User: The target is an Immunity protein 35 domain-containing protein from Rhizobium.

Target sequence: MNTTKKLITLREAREIAISEAKGIIGEFLPKSGIGSILEDEYVENEDCWIFFRNRQTNIPVPNRTIVAHWAFAVSRSGEYLTVPDNYGDAKAIAVQLRRLSAYYKSHDFP

Starting minibinder: GVEEFKKKVAKALEFIAEELRKIENMDDEDGKKAILKILINLAGSLIFEAFTPARETKSEKDKKQYIEIIIALKELKAELKKLAQ

Computed backbone of the complex, before any changes:
């Protein structure tokens, strides 16, 4: 079945999420260069992590309906996915994690 | 429900169409690829959002609509990736 896939570490997942987030919201980081593009806080289950944009990023109004509402999911096998941002909403996050597990389990090997 | 999701998809497609018009005349290839990356991620996020409702809905009418949207978004995502090459 799925016997050859290498699992990644939290550090590796965070690096993937940082790389993806830079391509999406990197221009909105403060020019002072202070802090990470992602919050230190993340959520996880057995199949994936979700990382959140640094809440101090200043995303201009024209872009708020698209990229401002994004968070950055990474599976344990390293598959990146842009997902809705449920930062601060524990119930929504729990539902999202369950849906991500279902998605990654069925999507990994079509 | 599916009608609310359809409105979200329509709004996203309008955004994608407008962004594609903007990059049509761009000389900055790195800038074009950055914009296309955003559009590809938008399509992918919507496919994900449709995945669970498409599987779990008991309405055959709604299920068909979610599946049609997923197929269209996958085709769009593939075309966007081709443009980003």
């Amino acid at each position: 079945m799925n016997t050859t896939k290498k699992l990644i570490t939290l550090r590796e997942a965070r690096e993937i999420a940082i790389s993806e987030a830079k391509g999406i919201i990197g221009e909105f980081l403060p020019k002072s260069g202070i802090g990470s593009i992602l919050e230190d806080e993340y959520v996880e289950n057995e199949d994936c992590w979700i990382f959140f944009r640094n809440r101090q990023t200043n995303i201009p109004v024209p872009n708020r309906t698209i990229v401002a509402h994004w968070a950055f999911a990474v599976s344990r096998s390293g598959e990146y996915l842009t997902v809705p941002d449920n930062y601060g909403d524990a119930k929504a996050i729990a539902v999202q994690l369950r849906r991500l597990s279902a998605y990654y389990k069925s999507h990994d090997f079509p | 429900g599916v009608e609310e999701f359809k409105k979200k998809v329509a709004k996203a497609l309008e955004f994608i169409a407008e962004e594609l018009r903007k990059i049509e005349n761009m000389d900055d290839e790195d800038g074009k690829k950055a914009i296309l990356k955003i559009l590809i991620n938008l399509a992918g996020s919507l496919i994900f959002e449709a995945f669970t409702p498409a599987r779990e809905t008991k309405s055959e009418k709604d299920k068909k609509q979610y599946i049609e949207i997923i197929i269209a978004l996958k085709e769009l995502k593939a075309e966007l990736k081709k443009l980003a090459q």

Advisor: Every structure and change in binding here is predicted, not measured.

User: Should the candidate with binder substitutions Gly44Met, Phe48Val and Phe51Leu be considered a downgrade from the starting design, our template?

Advisor: Yes, a large predicted downgrade. In the template's second helix, Phe48 rests against target Leu81, Val83, Arg99, Leu100 and Tyr103, Phe51 meets target Ala102 and Tyr103, and Gly44 grazes target Leu81. The candidate has no reliable placement, perhaps because losing both rings underfills this largely hydrophobic surface.

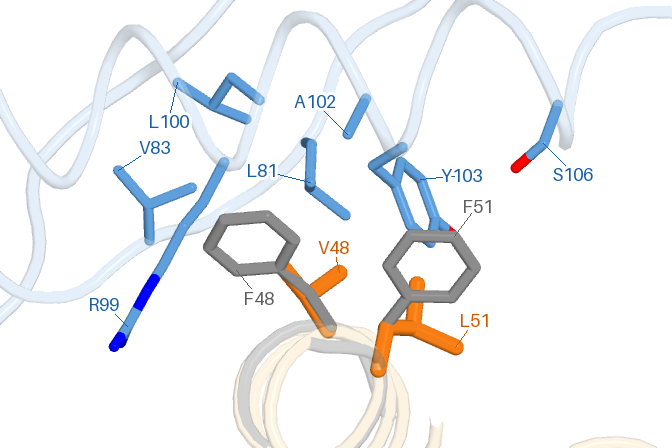
Phe48Val and Phe51Leu, with old side chains gray and new ones orange, near target Leu81, Leu100 and Tyr103 in blue. Here and below, any dashes link polar atoms that lie close in one sampled model; the text counts only contacts that most of the models share.

User: Do Lys37Glu and Ile38Phe strengthen, weaken or preserve binding?

Advisor: They weaken it greatly, by this estimate. Binder Lys37 forms a salt bridge with target Glu20, while Ile38 touches target Trp70. No dependable arrangement emerges afterward; charge repulsion or crowding could be responsible.

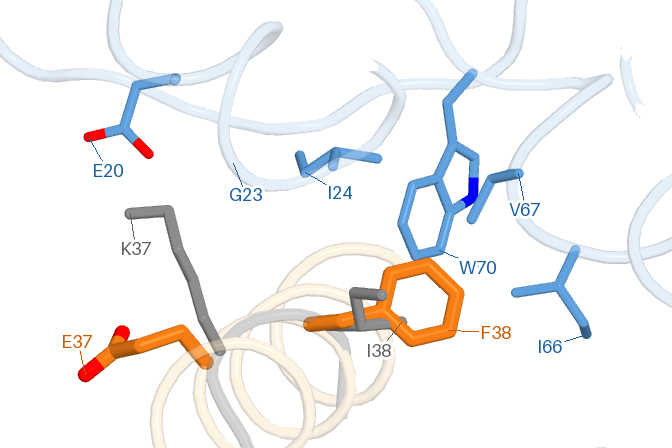
Ile38Phe and Lys37Glu beside target Glu20, Ile24 and Trp70.

User: Indicate whether Leu42Gln, Ser45His and Glu49Trp raise, lower or preserve binding.

Advisor: They sharply lower predicted binding. Template Leu42 contacts target Ile66 and Trp70, Ser45 hydrogen-bonds to the target's Thr82 backbone, and Glu49 meets target Pro84. The new contacts are uncertain, but glutamine may suit hydrophobic neighbors poorly, and the rings may not fit.

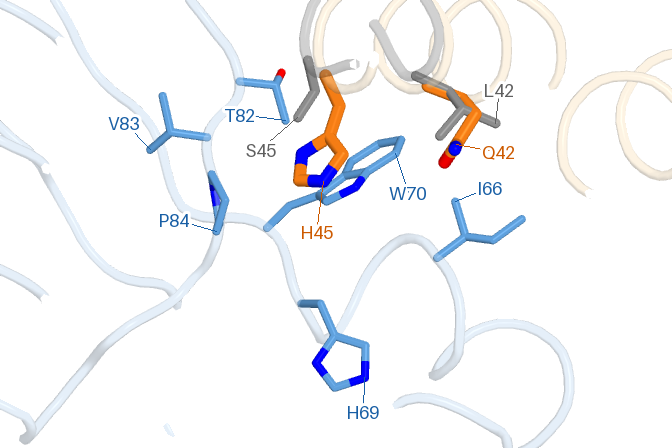
Ser45His and Leu42Gln near target Ile66, Trp70 and Thr82.

User: Do Phe15Leu, Phe48Tyr and Arg55Gly improve complementarity?

Advisor: No, modelled binding worsens greatly, with no convincing complex. In the template, Phe15 reaches target Ile66 from the first helix, and Arg55 has no steady partner. Tyrosine's hydroxyl may be awkward to bury at 48, and glycine may loosen the second helix.

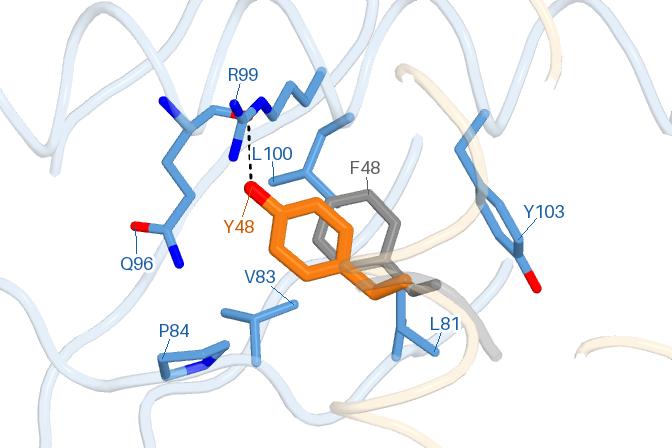
Phe48Tyr among target Leu81, Val83, Leu100 and Tyr103.

User: Does the Phe15Ala and Glu49Met candidate bind more tightly than the template?

Advisor: No; expected binding is far weaker. Alanine probably falls short of target Ile66, while methionine removes a charge beside target Pro84. Without a trustworthy placement, the cause stays unclear.

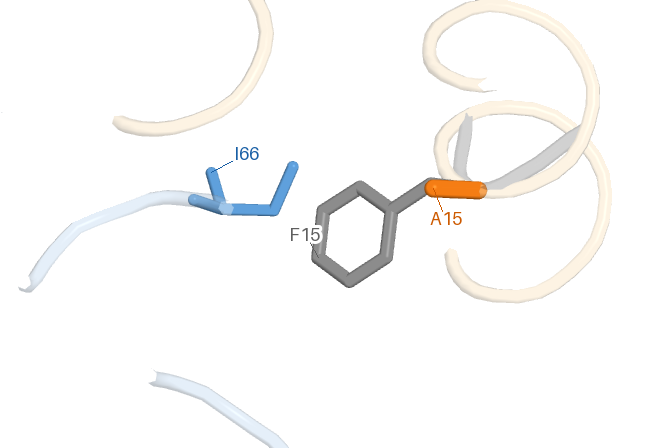
Phe15Ala with target Ile66.

User: Are Asn41Thr and Phe48Leu a downgrade?

Advisor: Yes, a severe one in the prediction, leaving the docking unresolved. Binder Asn41 lies against target Ile24 and Trp70 and hydrogen-bonds to target Thr82. Threonine may be too short for that bond, and leucine offers less surface than phenylalanine.

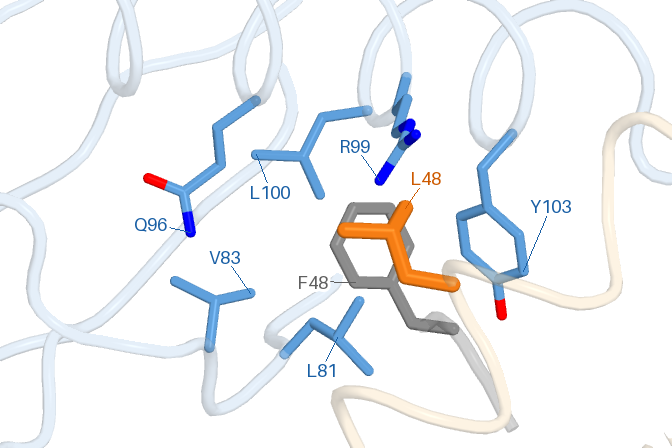
Phe48Leu near target Leu81, Val83 and Tyr103.

User: What is your best estimate for Lys37Val, Ile38Pro and Glu49Lys?

Advisor: Computed binding weakens greatly, and no clear binding mode remains. Valine cannot keep the salt bridge to target Glu20, proline may distort the helix facing target Trp70, and lysine reverses the charge beside target Pro84.

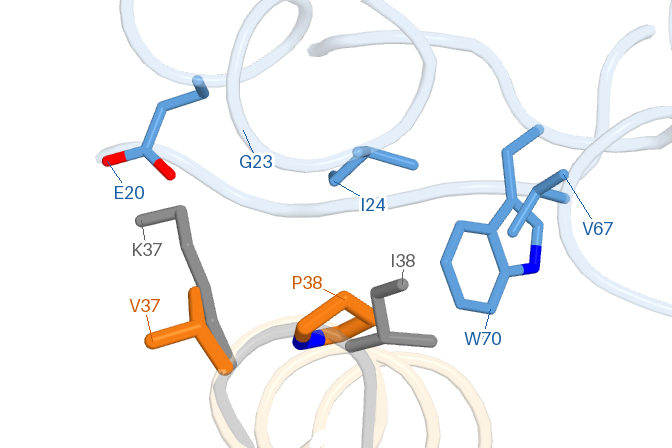
Ile38Pro and Lys37Val beside target Glu20, Gly23 and Trp70.

User: Do Leu42Met, Phe48Leu and Glu49Arg raise, lower or preserve binding?

Advisor: They lower predicted binding steeply. The new geometry is uncertain, but the binder again loses its ring against target Leu81 and Tyr103. The substitutions facing target Trp70 and Pro84 may also contribute.

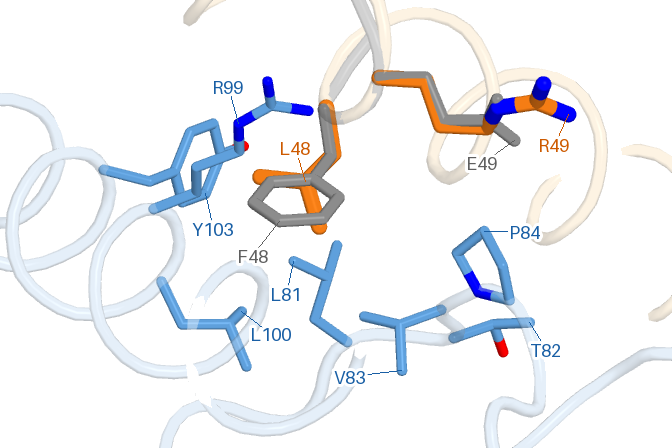
Phe48Leu and Glu49Arg near target Leu81, Pro84 and Tyr103.

User: Do Lys37His, Gly44Asp and Ser45Asn improve the fit?

Advisor: No, expected binding is much worse, without a credible placement. Aspartate would put charge beside the target's hydrophobic Leu81, and the other substitutions may disturb the bonds to target Glu20 and Thr82.

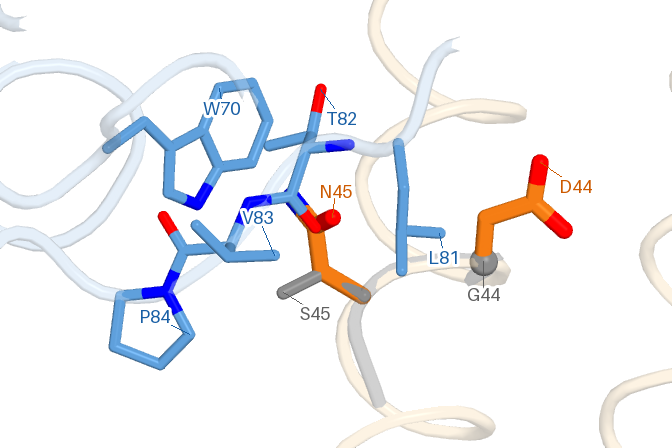
Ser45Asn and Gly44Asp beside target Trp70, Leu81 and Thr82.

User: Is binding tighter with Phe48Lys and Glu49Val?

Advisor: No, it is predicted to be far weaker. The contacts cannot be assigned, though lysine would bring charge into the hydrophobic patch around target Leu100, and valine, facing target Pro84, favors helices less than glutamate.

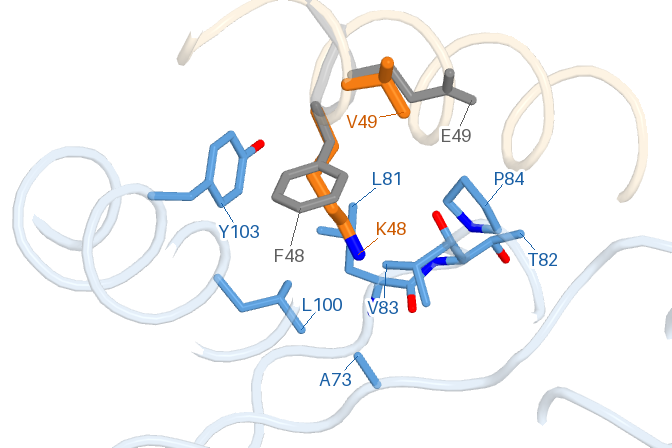
Phe48Lys and Glu49Val near target Val83, Pro84 and Leu100.

User: Should Phe15Val, Glu19Leu and Leu42Phe be considered a downgrade?

Advisor: No, a predicted upgrade, and this becomes the template. Binder Val15 keeps target Ile66 and adds Asn63 and Thr65, while position 19, previously unengaged, brushes Ile66. Binder Phe42 also keeps Ile66, trading target Trp70 for Thr65 and His69. Elsewhere, binder Ile38 gains target Ile24 and Phe28, though Phe51 loses target Ala102. Shrinking 15 while enlarging 42 may fit this target helix better, but no substitution is isolated.

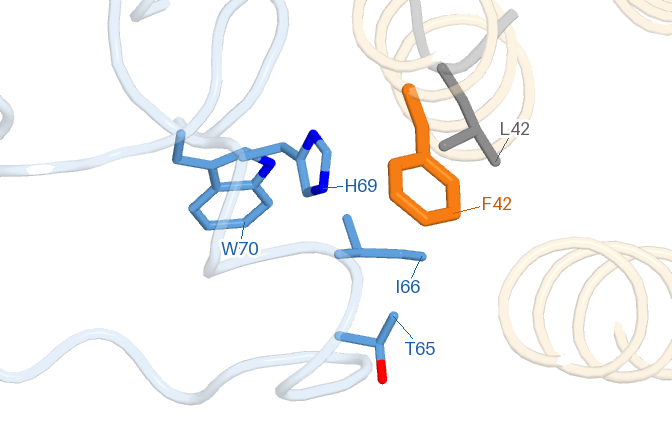
Leu42Phe with target Thr65, Ile66, His69 and Trp70.

User: Do Ala34Arg, Thr52Val and Ile71Lys strengthen, weaken or preserve binding?

Advisor: They strengthen it, by this estimate, and all carry forward. Binder positions 34 and 52 still meet target Glu27 and Arg99, respectively, and 71, in the third helix, still lacks a steady partner. Binder Lys8 gains a hydrogen bond to target His69. Arginine may complement Glu27's charge, but the contacts explain the gain only partly.

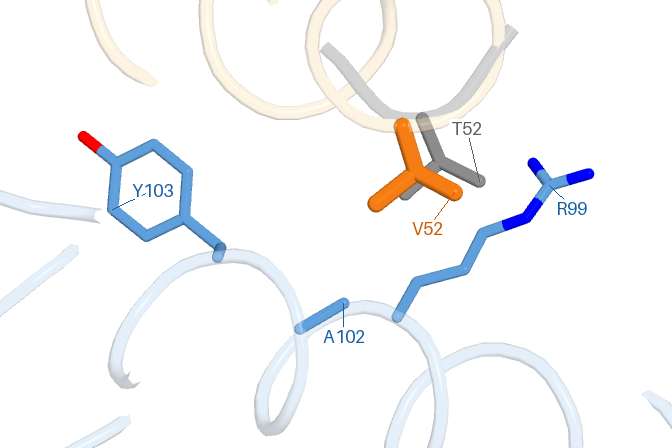
Thr52Val beside target Arg99, Ala102 and Tyr103.

User: Indicate whether Arg34Trp and Glu49Thr raise, lower or preserve binding.

Advisor: They greatly lower computed binding. Binder Trp34 keeps target Glu27, adds Phe28 and hydrogen-bonds to the target backbone at Gly23 and Ile24; Thr49 retains target Pro84. However, binder Lys8 and Asn41 lose their hydrogen bonds, and Ile38 leaves target Ile24. Those losses and the removed charges may outweigh the additions.

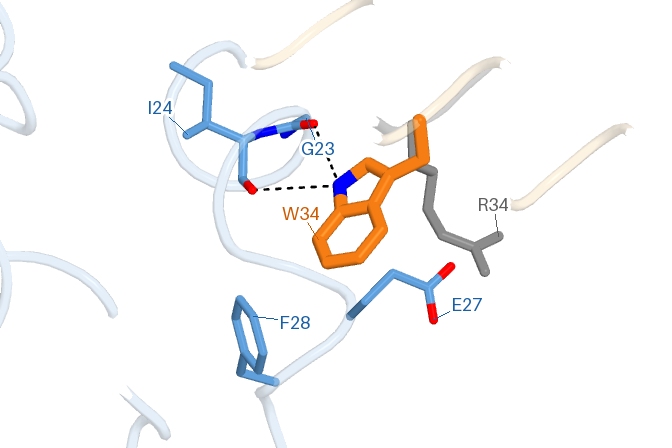
Arg34Trp with target Gly23, Ile24, Glu27 and Phe28.

User: Do Arg34Ala, Asn41Phe and Val52Asp improve complementarity?

Advisor: No, modelled binding worsens sharply, and the complex is uncertain. Phenylalanine cannot reproduce Asn41's hydrogen bond to target Thr82, and aspartate replaces a nonpolar contact with target Arg99. Earlier templates accommodate Ala34, so these two seem likelier causes.

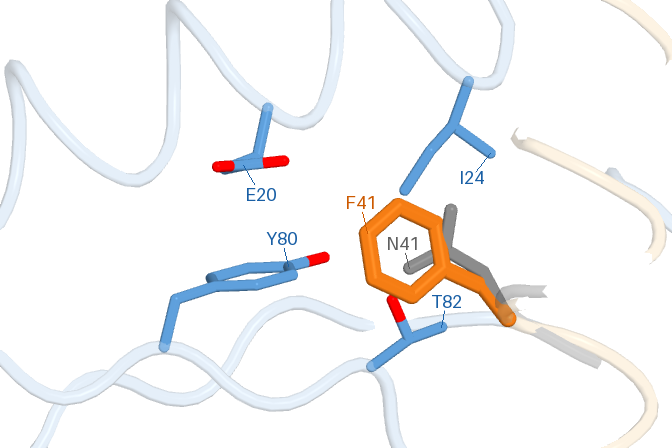
Asn41Phe near target Ile24, Tyr80 and Thr82.

User: Does the Lys37Asn and Pro53Gln candidate bind more tightly?

Advisor: Yes, it is predicted to, and it becomes the template. Binder Asn37 hydrogen-bonds to the backbone of target Gly23, where lysine only rested. Gln53 gives up proline's faint contact with target Arg99, but binder Glu56 gains a salt bridge there, and binder Phe51 and Arg55 reach target Ala102. Removing proline may let the helix settle, although some contacts with target His69 and Trp70 disappear.

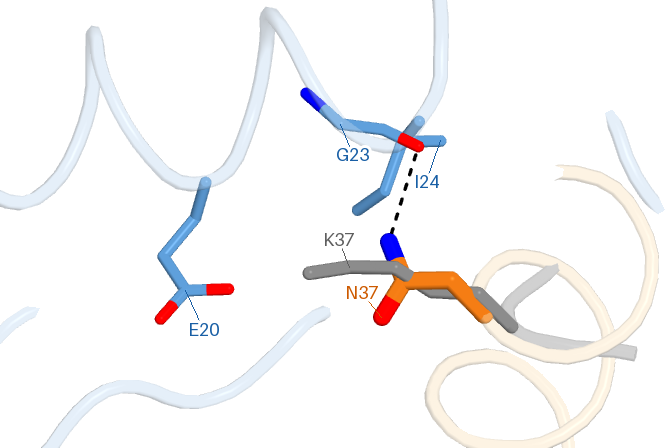
Lys37Asn beside target Glu20, Gly23 and Ile24.

User: Are Asn37His, Phe42Tyr and Glu49Ser a downgrade?

Advisor: Yes, a predicted downgrade. Binder His37 swaps the hydrogen bond to target Gly23 for one to Glu20. Tyr42 keeps target Ile66 but loses Thr65 and His69, Ser49 leaves target Pro84, and Asn41 loses its bond to target Thr82. The thinner packing plausibly contributes.

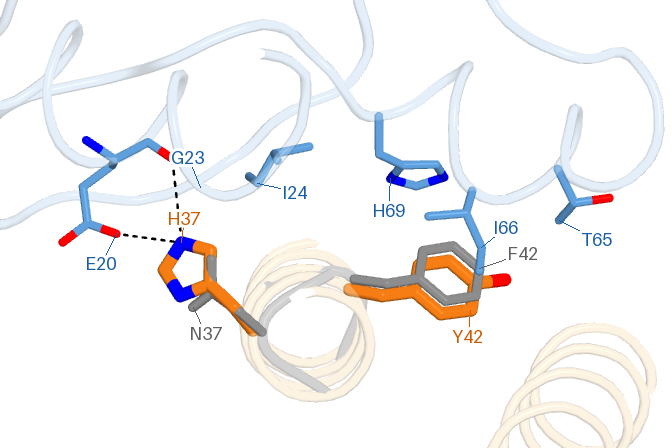
Phe42Tyr and Asn37His near target Glu20, Gly23, Ile66 and His69.

User: What is your best estimate for Arg34Gln and Phe51Leu?

Advisor: Expected binding weakens greatly, with no reliable docking. In the template, Arg34 forms a salt bridge with target Glu27, and Phe51 lies against target Ala102, Tyr103, Ser106 and Phe109. Losing either the charge or the ring could matter.

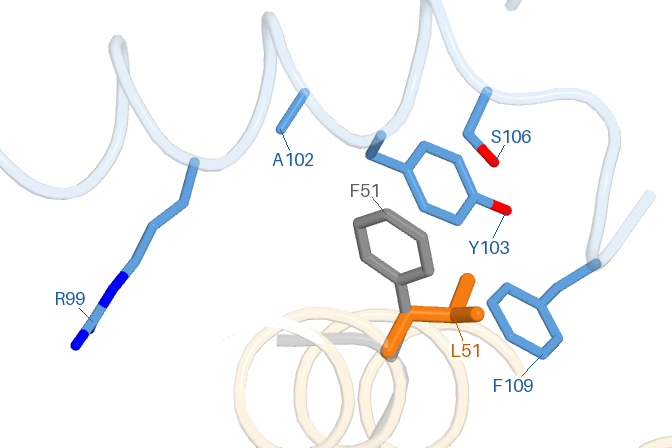
Phe51Leu near target Ala102, Tyr103, Ser106 and Phe109.

User: Which design is best overall, and what does this target want?

Advisor: The current template is predicted to bind far better than the start. It carries Phe15Val, Glu19Leu, Ala34Arg, Lys37Asn, Leu42Phe, Thr52Val, Pro53Gln and Ile71Lys.

Final sequence: GVEEFKKKVAKALEVIAELLRKIENMDDEDGKKRILNILINFAGSLIFEAFVQARETKSEKDKKQYIEIIKALKELKAELKKLAQ

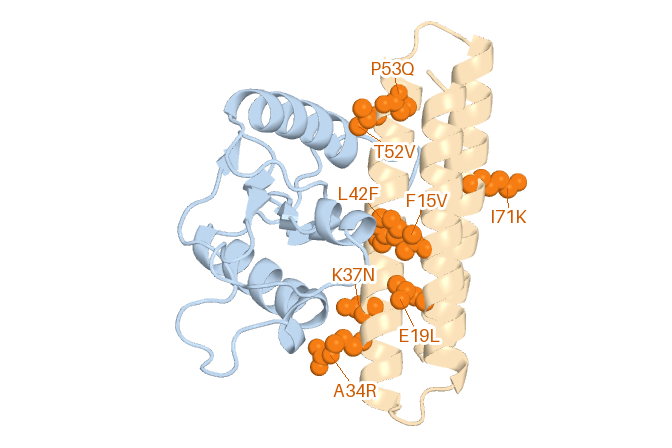
The final complex, with the target pale blue, the binder pale orange and substituted side chains as orange spheres.

The predictions favor an interface carried by the binder's second helix. Phenylalanines at 48 and 51 cover the surface around target Tyr103, while Phe42, Ile38 and the first helix's Val15 gather around target Ile66. Compact polar side chains supply hydrogen bonds: Asn37 to target Gly23, and Asn41 and Ser45 to target Thr82. At either end, binder Arg34 and Glu56 pair with target Glu27 and Arg99.

They disfavor candidates that replace binder Phe48, Phe51, Asn41 or Glu49, enlarge Gly44 or Ser45, or put proline in the second helix. Because the substitutions all come in groups, each preference for a single position remains an inference.